The starting design was a 66-residue minibinder whose three helices lay against a largely helical surface of its target, a YrbI-family 3-deoxy-D-manno-octulosonate 8-phosphate phosphatase from Desulfurellales. All structures and outcomes described here were computed, and none was tested experimentally.

Target sequence: MIKLVIMDVDGVLTDGRIILDDNGVEYKFFDVKDGHIFHIIHGFGIKTALVSGRHSRVTKVRAEQLGVEDVYQGIHNKLVAFEQLKKKYSLSNEEIAYIGDDVIDIPPMILSGFSACPSDAHDEVKKVSDYISSFKGGRGAVRDIIEYIMKQEDLWGKMMEKYLLLDKHDIF

Starting binder sequence: MTEEDEELFEDPGYTPEEQMEIIRTMIEEYEERKKRGDLNKEALMKKLLEVMRKVFERRLKREEEN

Predicted starting complex, target first:
């Protein structure tokens, strides 16, 4: 079953816009709602990784907030990260999910056990996706895709059951 | 996957044209396999390695001629 979710940053966690000020300082807009779903999936022992062709300190900061252990930046061949993570965690291709939005993501998406993309992904990416989110990158796509994975893995009901149990124990 | 195959994943410095050749080949292979219901991941990996080796060897020939 899925043990690792690999995802692109720009156009997946963000809406893909490059935002610079006059001093060349880069900004990114992330969706705050992603924070909860990352922590939930990590609680079921499923790991996450980010892969980006760009370098950004903002991405590293966000990965720390999300609890993401593996962050690859400046990677133009996404397959390098895919193969390194597969070896690191001793996984099969079928145990890996990949979320991408552009043609550079297609080779790892094709090789993964589960591929997904946002609604505004490239048309060729959609053709190789097992799941196309109805939400755009940076606007709920990642949360939707991870929730879909949890439902397909029968983890959603288990999460709700654990939540109700913890809520009872937290009552004063 | 062999040690020789692992060499293809080292930072090879593919040009944009080489990258697109690899991507295009994998899309075609995926679509063909999907039509016949055979999305075997080992077979897809084998095809990927074949195209990466082809691109790598073509680059070496150009460098020898220049």
């Amino acid at each position: 079953m899925i043990k690792l979710v690999i995802m692109d940053v720009d156009g997946v966690l963000t809406d893909g816009r490059i935002i610079l000020d006059d001093n060349g300082v880069e900004y990114k807009f992330f969706d705050v709602k992603d924070g909860h779903i990352f922590h939930i999936i990590h609680g079921f022992g499923i790991k996450t990784a980010l892969v980006s062709g760009r370098h950004s300190r903002v991405t590293k900061v966000r990965a720390e907030q999300l609890g993401v252990e593996d962050v690859y930046q400046g990677i133009h061949n996404k397959l390098v990260a895919f193969e390194q993570l597969k070896k690191k965690y001793s996984l099969s291709n079928e145990e890996i999910a990949y979320i991408g939005d552009d043609v550079i993501d297609i080779p790892p998406m094709i090789l993964s056990g589960f591929s997904a993309c946002p609604s505004d992904a490239h048309d060729e990416v959609k053709k190789v996706s097992d799941y196309i989110s109805s939400f755009k990158g940076g606007r709920g796509a990642v949360r939707d895709i991870i929730e879909y994975i949890m439902k397909q893995e029968d983890l959603w009901g288990k999460m709700m059951e654990k939540y109700l149990l913890l809520d009872k124990h937290d009552i004063f | 996957m062999t040690e020789e195959d692992e060499e293809l994943f080292e930072d090879p410095g593919y040009t944009p044209e080489e990258q697109m050749e690899i991507i295009r080949t994998m899309i075609e292979e995926y679509e063909e396999r999907k039509k016949r219901g055979d999305l075997n991941k080992e077979a897809l990996m084998k095809k990927l390695l074949e195209v990466m080796r082809k691109v790598f060897e073509r680059r070496l020939k150009r460098e020898e001629e220049n």

On binder helix 1, Glu6 formed a salt bridge with target Lys87, and Phe9 rested on target Leu79 and Glu83. On helix 2, Ile23, Met26, Ile27 and Tyr30 covered a hydrophobic patch of target Ile106, Pro107, Ile110 and Val128, while Glu31 lay near the like-charged target Glu124. On helix 3, Leu44, Met45 and Leu48 met target Ile110, Leu111 and Leu79, respectively, and Lys41 hydrogen-bonded to the target backbone at Ile110 and Ser112. Each trial mutated the running best binder, initially this design.

In trial 1, p.Phe9Trp/p.Ile23Arg gave a predicted loss in affinity. No reliable pose emerged, so the fate of the contacts with target Leu79, Glu83 and Pro107 was unknown. The larger ring, a charge on the hydrophobic patch, or both may have been responsible.

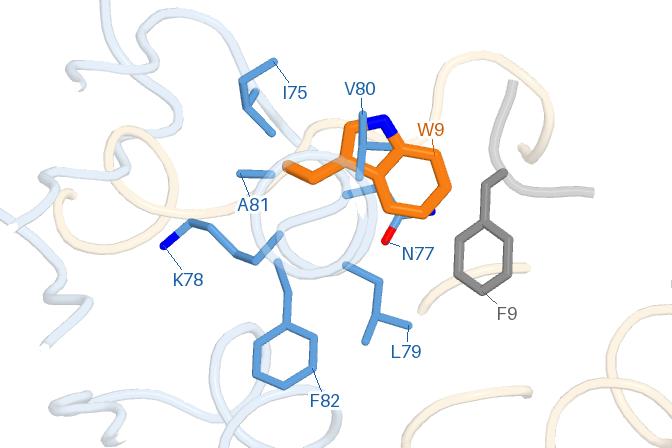
The p.Phe9Trp mutation is overlaid on the earlier pose near target Asn77, Leu79 and Val80, with the old side chain gray, the new one orange and target residues blue. Throughout, dashed lines are the polar contacts of just the one model drawn; the text goes by what most predictions agree on, which may be fewer bonds.

In trial 2, the binder bearing p.Phe9Ile/p.Phe56Tyr was predicted to engage the target more tightly and became the running best. Ile9 kept the contacts with target Leu79 and Glu83 and added a backbone hydrogen bond to target loop residue Asn77, while binder Met20 reached target Val103. Position 56 on helix 3 made no persistent contact in either form. The smaller residue at position 9 may have let the backbone settle closer, although neither mutation was tested alone.

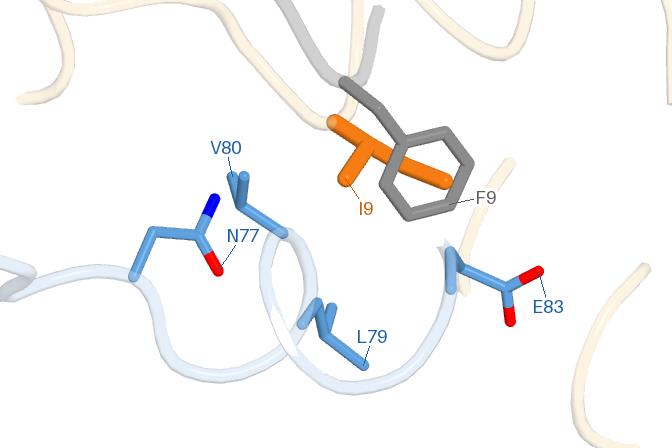
The p.Phe9Ile mutation is shown with target Asn77, Leu79, Val80 and Glu83.

In trial 3, p.Ile9Glu/p.Met45Ala severely hurt predicted binding. The pose shifted, Glu9 held none of the isoleucine's contacts, and Ala45 kept target Leu111 but lost target Glu83. Both mutations removed nonpolar surface, and a carboxylate was probably a poor neighbor for target Leu79 and Glu83.

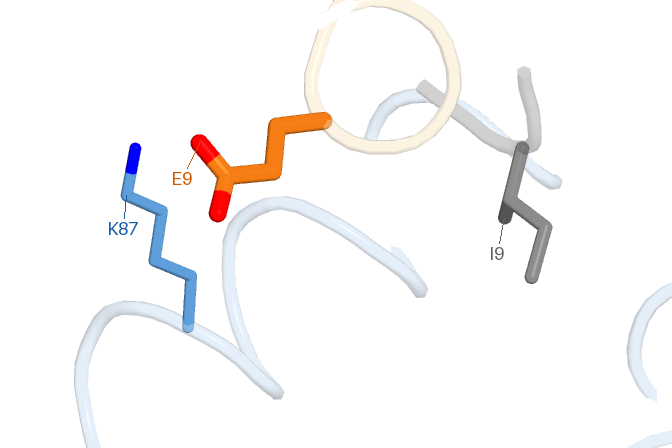
The p.Ile9Glu mutation is shown with target Lys87, the old binder overlaid on the new pose.

In trial 4, p.Glu10Met/p.Ile23Gly lowered computed affinity relative to the running best. Met10 on helix 1 lay against target Val80 and Gln84, which the glutamate had only grazed. However, Gly23 gave up close contact with target Val103, Ile106 and Pro107, and binder Leu44 left target Ile110. Glycine may have both opened a gap and loosened helix 2.

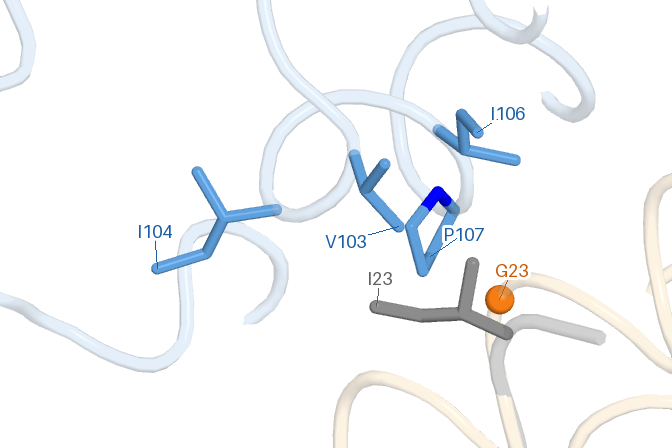
The p.Ile23Gly mutation is shown with target Val103, Ile104, Ile106 and Pro107.

In trial 5, the modelled interface for p.Ile27Val was about as favorable as that of the running best, and the mutation was not kept. Valine still reached target Ile106, suggesting that isoleucine's extra carbon contributed little.

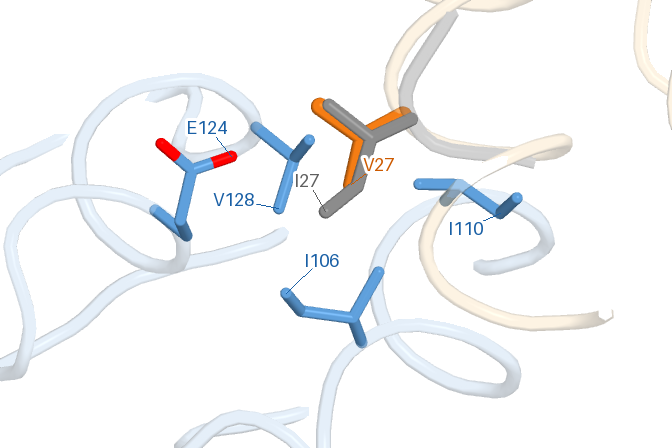
The p.Ile27Val mutation is shown with target Ile106, Ile110, Glu124 and Val128.

In trial 6, p.Ile9Gln/p.Met45Asn brought a large loss in predicted affinity. Gln9 retained the backbone bond to target Asn77 but no longer covered target Leu79 or Glu83. Asn45 held only target Leu111, and binder Met20 left target Val103. The hydrogen bond apparently could not compensate for making two hydrophobic side chains polar.

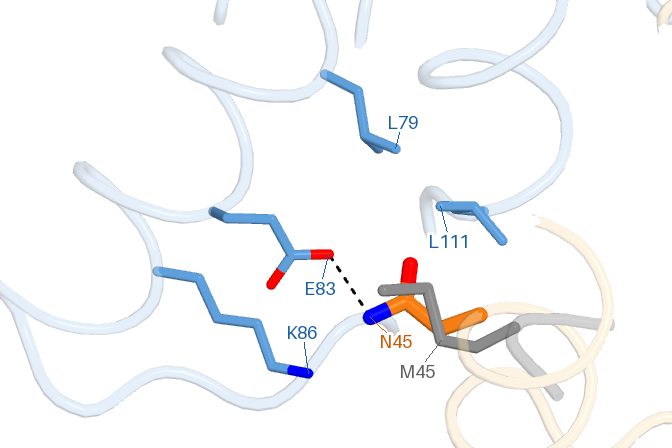
The p.Met45Asn mutation is shown with target Leu79, Glu83, Lys86 and Leu111.

In trial 7, the binder bearing p.Lys41Gln was predicted to bind far less tightly. Gln41 still lay against target Asn93, Glu94 and Leu111 and bonded to the backbone of target Ser112, but the bond to target Ile110 disappeared. Lysine's ammonium group probably suited the backbone carbonyls at the end of this target helix better than a neutral amide did.

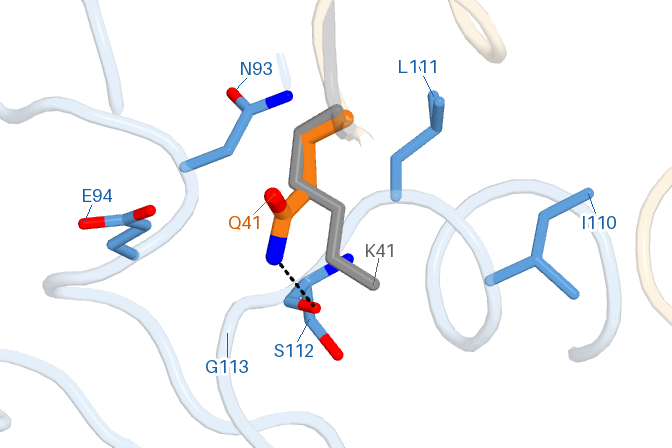
The p.Lys41Gln mutation is shown with target Asn93, Glu94, Ile110, Leu111 and Ser112.

In trial 8, p.Tyr30Ile/p.Glu31Asp was roughly neutral for predicted binding and was not carried forward. In a shifted pose, Ile30 kept target Val128 and exchanged target Ile110 for Ile106 and Lys127. Asp31 formed a salt bridge with target Lys127, which the glutamate had hardly reached, but lay near target Glu124. Binder Ile9 gained target Leu111, while binder Met20, Ile23 and Met26 lost contacts. The gains and losses appeared to cancel.

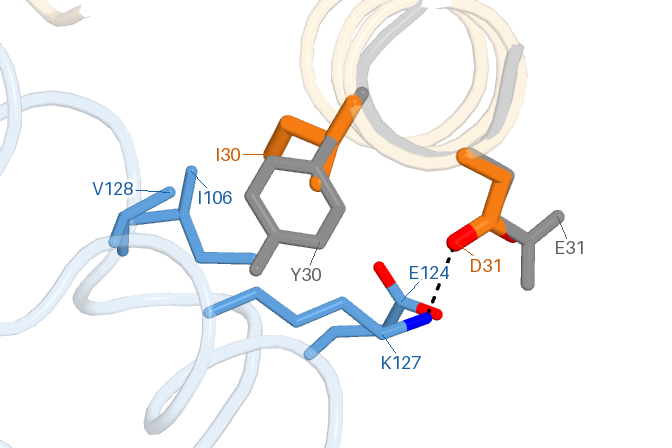
The p.Tyr30Ile/p.Glu31Asp pair is shown with target Ile106, Glu124, Lys127 and Val128, the old binder overlaid on the new pose.

In trial 9, p.Ile9Trp/p.Lys41Arg sharply lowered computed affinity. Trp9 covered target Leu79 and Glu83 but, like the original phenylalanine, lacked the bond to target Asn77. Arg41 preserved the lysine's backbone bonds while losing target Asn93 and Glu94. Either larger side chain could have fitted poorly, and their effects were not separable.

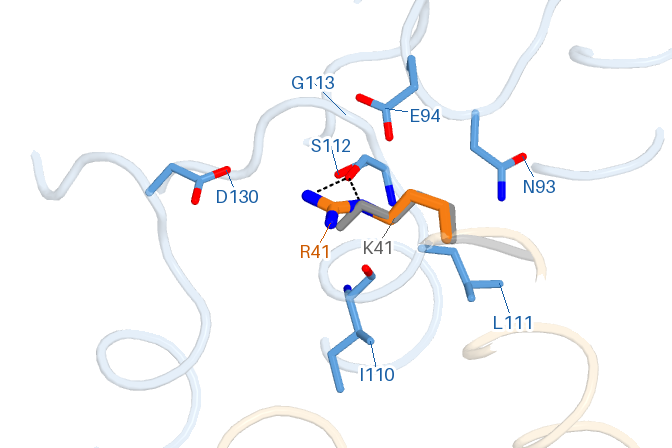
The p.Lys41Arg mutation is shown with target Asn93, Glu94, Ile110, Leu111 and Ser112.

In trial 10, the interface for p.Glu6Tyr was predicted to roughly equal that of the running best, which stayed in place. The salt bridge to target Lys87 gave way to glancing contact with target Glu83 and Lys87, while binder Glu10 gained target Val80. The ion pair probably added little, as is common for charges exposed to water.

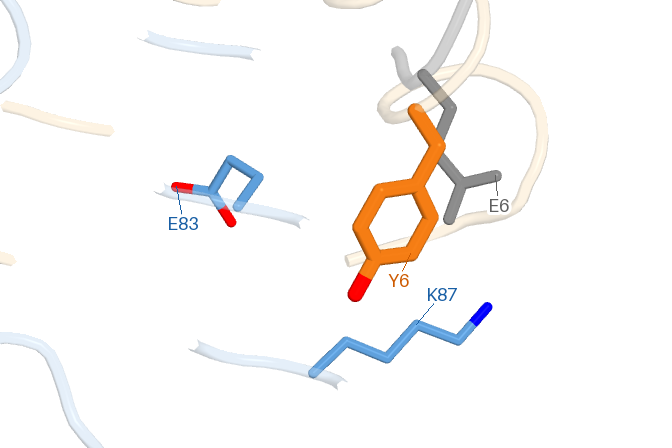
The p.Glu6Tyr mutation is shown with target Glu83 and Lys87.

In trial 11, p.Tyr30Thr led to a loss in predicted affinity. Thr30 touched target Lys127 instead of Ile110 and Val128, and the binder moved. Binder Lys41 gained a salt bridge with target Asp130, but binder Met20 and Ile23 lost target Val103 and Ile106, respectively. Threonine was probably too small and polar to replace the ring on the hydrophobic patch.

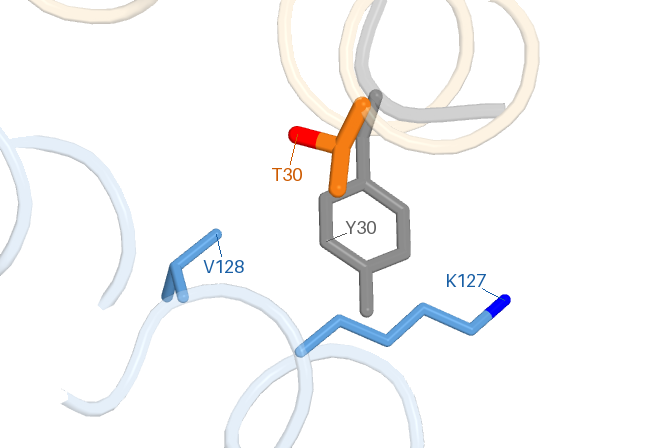
The p.Tyr30Thr mutation is shown with target Lys127 and Val128, the old binder overlaid on the new pose.

In trial 12, the binder bearing p.Tyr30Leu was modelled as binding less tightly. Leucine met target Ile110 and Val128 just as tyrosine had, so the contacts did not explain the loss. Shape may have mattered, although trial 8 suggested that a ring was not indispensable.

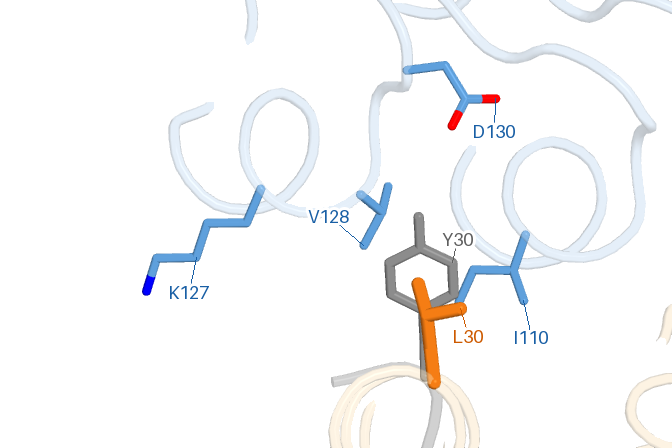
The p.Tyr30Leu mutation is shown with target Ile110, Lys127, Val128 and Asp130.

In trial 13, p.Thr25Ile/p.Ile27Val helped predicted binding, and both mutations entered the running best. Val27 remained on target Ile106, and position 25 on helix 2 had no lasting target contact before or after. Binder Glu31 gained target Lys127, while binder Met26 lost target Ile110. Because p.Ile27Val alone had been neutral, the gain pointed to Ile25 or the combination, perhaps through an indirect effect on how helix 2 sat.

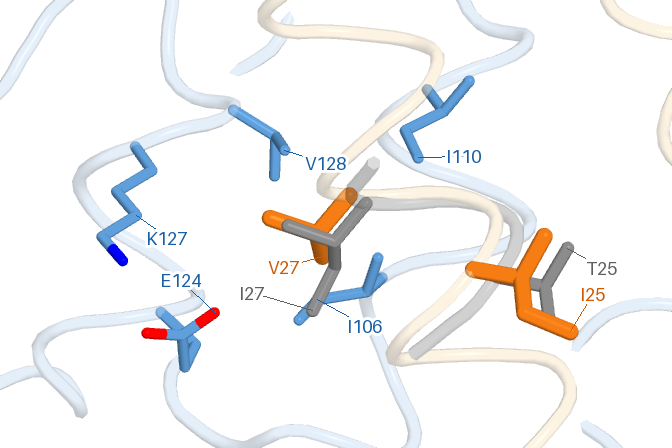
The p.Thr25Ile/p.Ile27Val pair is shown with target Ile106, Ile110, Glu124, Lys127 and Val128.

In trial 14, p.Ile23Val/p.Leu48Phe lowered computed affinity from this new baseline. Val23 retained target Ile106 and Pro107, and Phe48 reached target Pro107 as well as Leu79. The contacts offered no clear cause, though a shorter side chain at position 23 or a rigid ring at position 48 may have fitted less snugly.

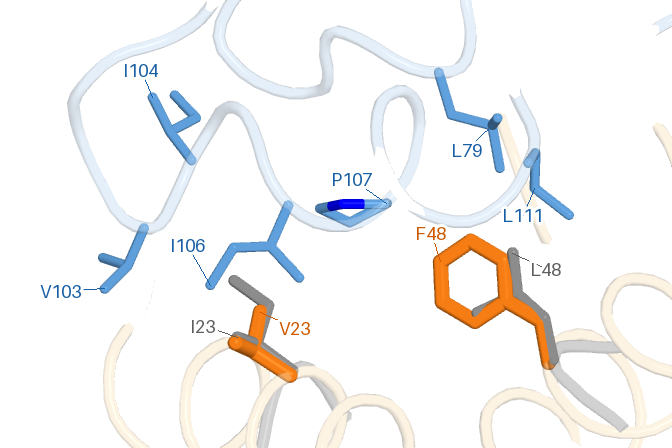
The p.Ile23Val/p.Leu48Phe pair is shown with target Leu79, Ile106, Pro107 and Leu111.

In trial 15, the predicted interface for p.Asp11Lys was better, and the variant became the running best. Neither residue at this helix 1 position engaged the target consistently. Binder Glu10 gained target Val80, and binder Met45 lost target Glu83. Reversing the charge may have eased repulsion within the acidic first helix, but no direct contact accounted for the gain.

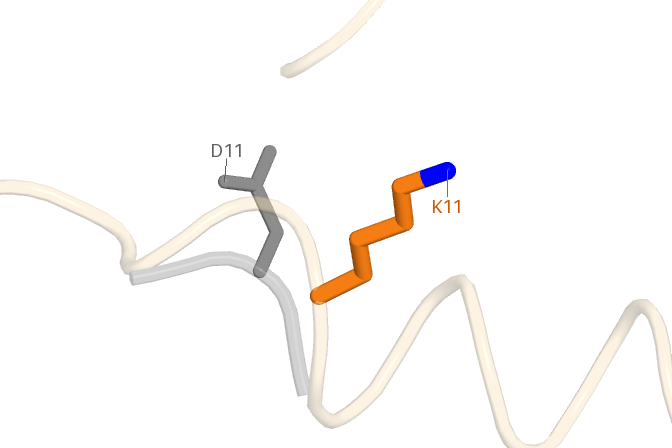
The p.Asp11Lys mutation is shown with no target residue near enough to be drawn.

In trial 16, p.Leu44Thr caused a large loss in predicted affinity. Thr44 touched target Leu111 in place of Ile110, and binder Leu48 lost target Leu111. This single mutation suggested that covering target Ile110 required a longer, more hydrophobic side chain, although threonine's lower helix propensity may also have contributed.

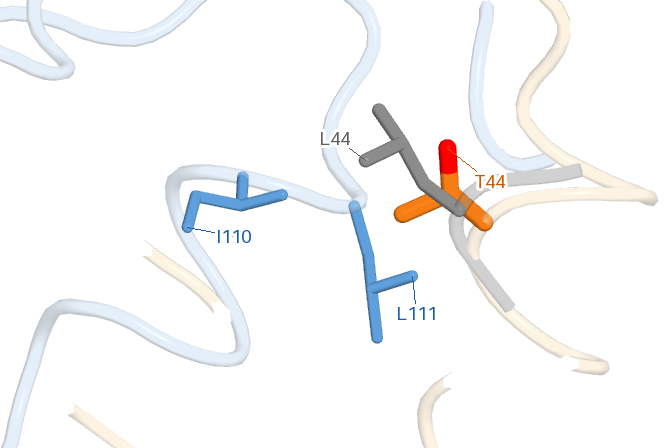
The p.Leu44Thr mutation is shown with target Ile110 and Leu111.

In trial 17, the binder bearing p.Ile9Leu/p.Ile23Trp was predicted to engage the target far less tightly. Leu9 kept target Leu79 but lost target Val80 and the bond to target Asn77. Trp23 kept target Ile106 and traded target Pro107 for Val103 and Glu124, while binder Met20 and Leu44 lost their contacts with target Val103 and Ile110. The indole may have crowded its neighbors, and the altered branching at position 9 may also have been costly.

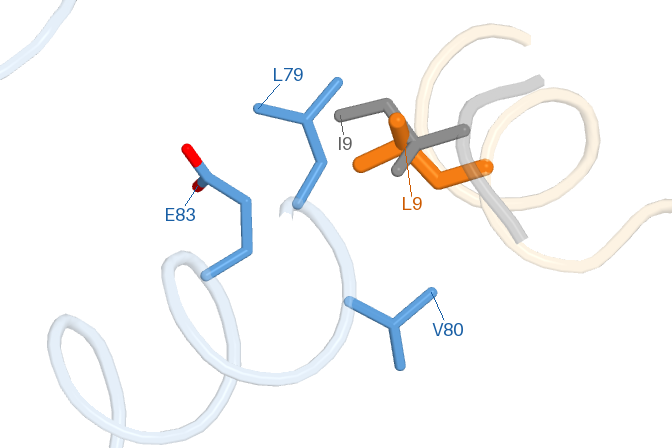
The p.Ile9Leu mutation is shown with target Leu79, Val80 and Glu83.

In trial 18, p.Ile9Met/p.Glu10Asn hurt modelled binding. Met9 kept target Asn77 and Leu79 but exchanged target Val80 for Glu83. Asn10 only brushed target Val80, and binder Met52 lost target Leu79. Thinner coverage of these two nonpolar target residues was a plausible cause.

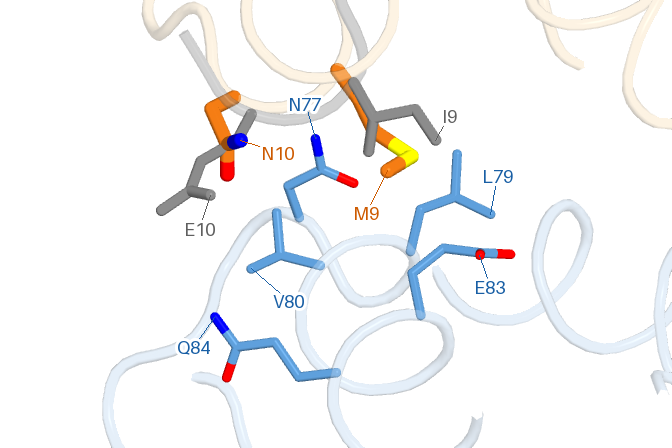
The p.Ile9Met/p.Glu10Asn pair is shown with target Asn77, Leu79, Val80, Glu83 and Gln84.

In trial 19, p.Ile9Glu/p.Leu48Ile greatly lowered computed affinity. The binder shifted, and Glu9 lost target Asn77, Leu79 and Val80, merely skimming target Gln84. Ile48 kept target Leu111 but moved from target Leu79 to Ile110, which binder Leu44 no longer reached. As in trial 3, glutamate seemed ill suited to the nonpolar site, though a second mutation again accompanied it.

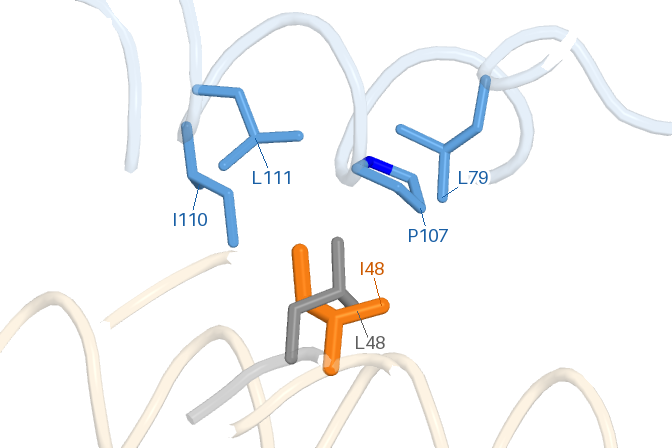
The p.Leu48Ile mutation is shown with target Leu79, Pro107, Ile110 and Leu111.

The best design overall came from trial 15 and carried p.Phe9Ile/p.Asp11Lys/p.Thr25Ile/p.Ile27Val/p.Phe56Tyr. It was predicted to bind far better than the starting design, and its interface was modelled with confidence.

Final binder sequence: MTEEDEELIEKPGYTPEEQMEIIRIMVEEYEERKKRGDLNKEALMKKLLEVMRKVYERRLKREEEN

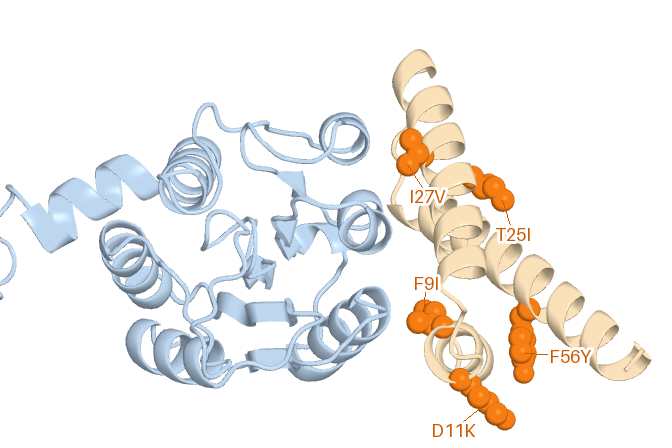
The final complex is shown with the target pale blue, the binder pale orange and the side chains that differ from the start as orange spheres.

Taken together, the predictions favored a binder that covered target Leu79, Val80, Val103, Ile106, Pro107, Ile110, Leu111 and Val128 with closely fitting, mostly aliphatic side chains, and that bonded to target Asn77 and the backbone of target Ile110 and Ser112. Single mutations gave the clearest support to binder Lys41 at that backbone site, Leu44 on target Ile110, and Tyr30 across target Ile110 and Val128. Paired mutations gave less direct support to isoleucine at binder positions 9 and 23, methionine at 45 and leucine at 48. Position 27 accepted valine or isoleucine, the salt bridge at position 6 appeared dispensable, and gains also came with Lys11 and Ile25, outside the contact surface. The predictions disfavored designs that placed polar, charged or very small residues at the hydrophobic positions, put bulky rings at positions 9, 23 or 48, or replaced Lys41.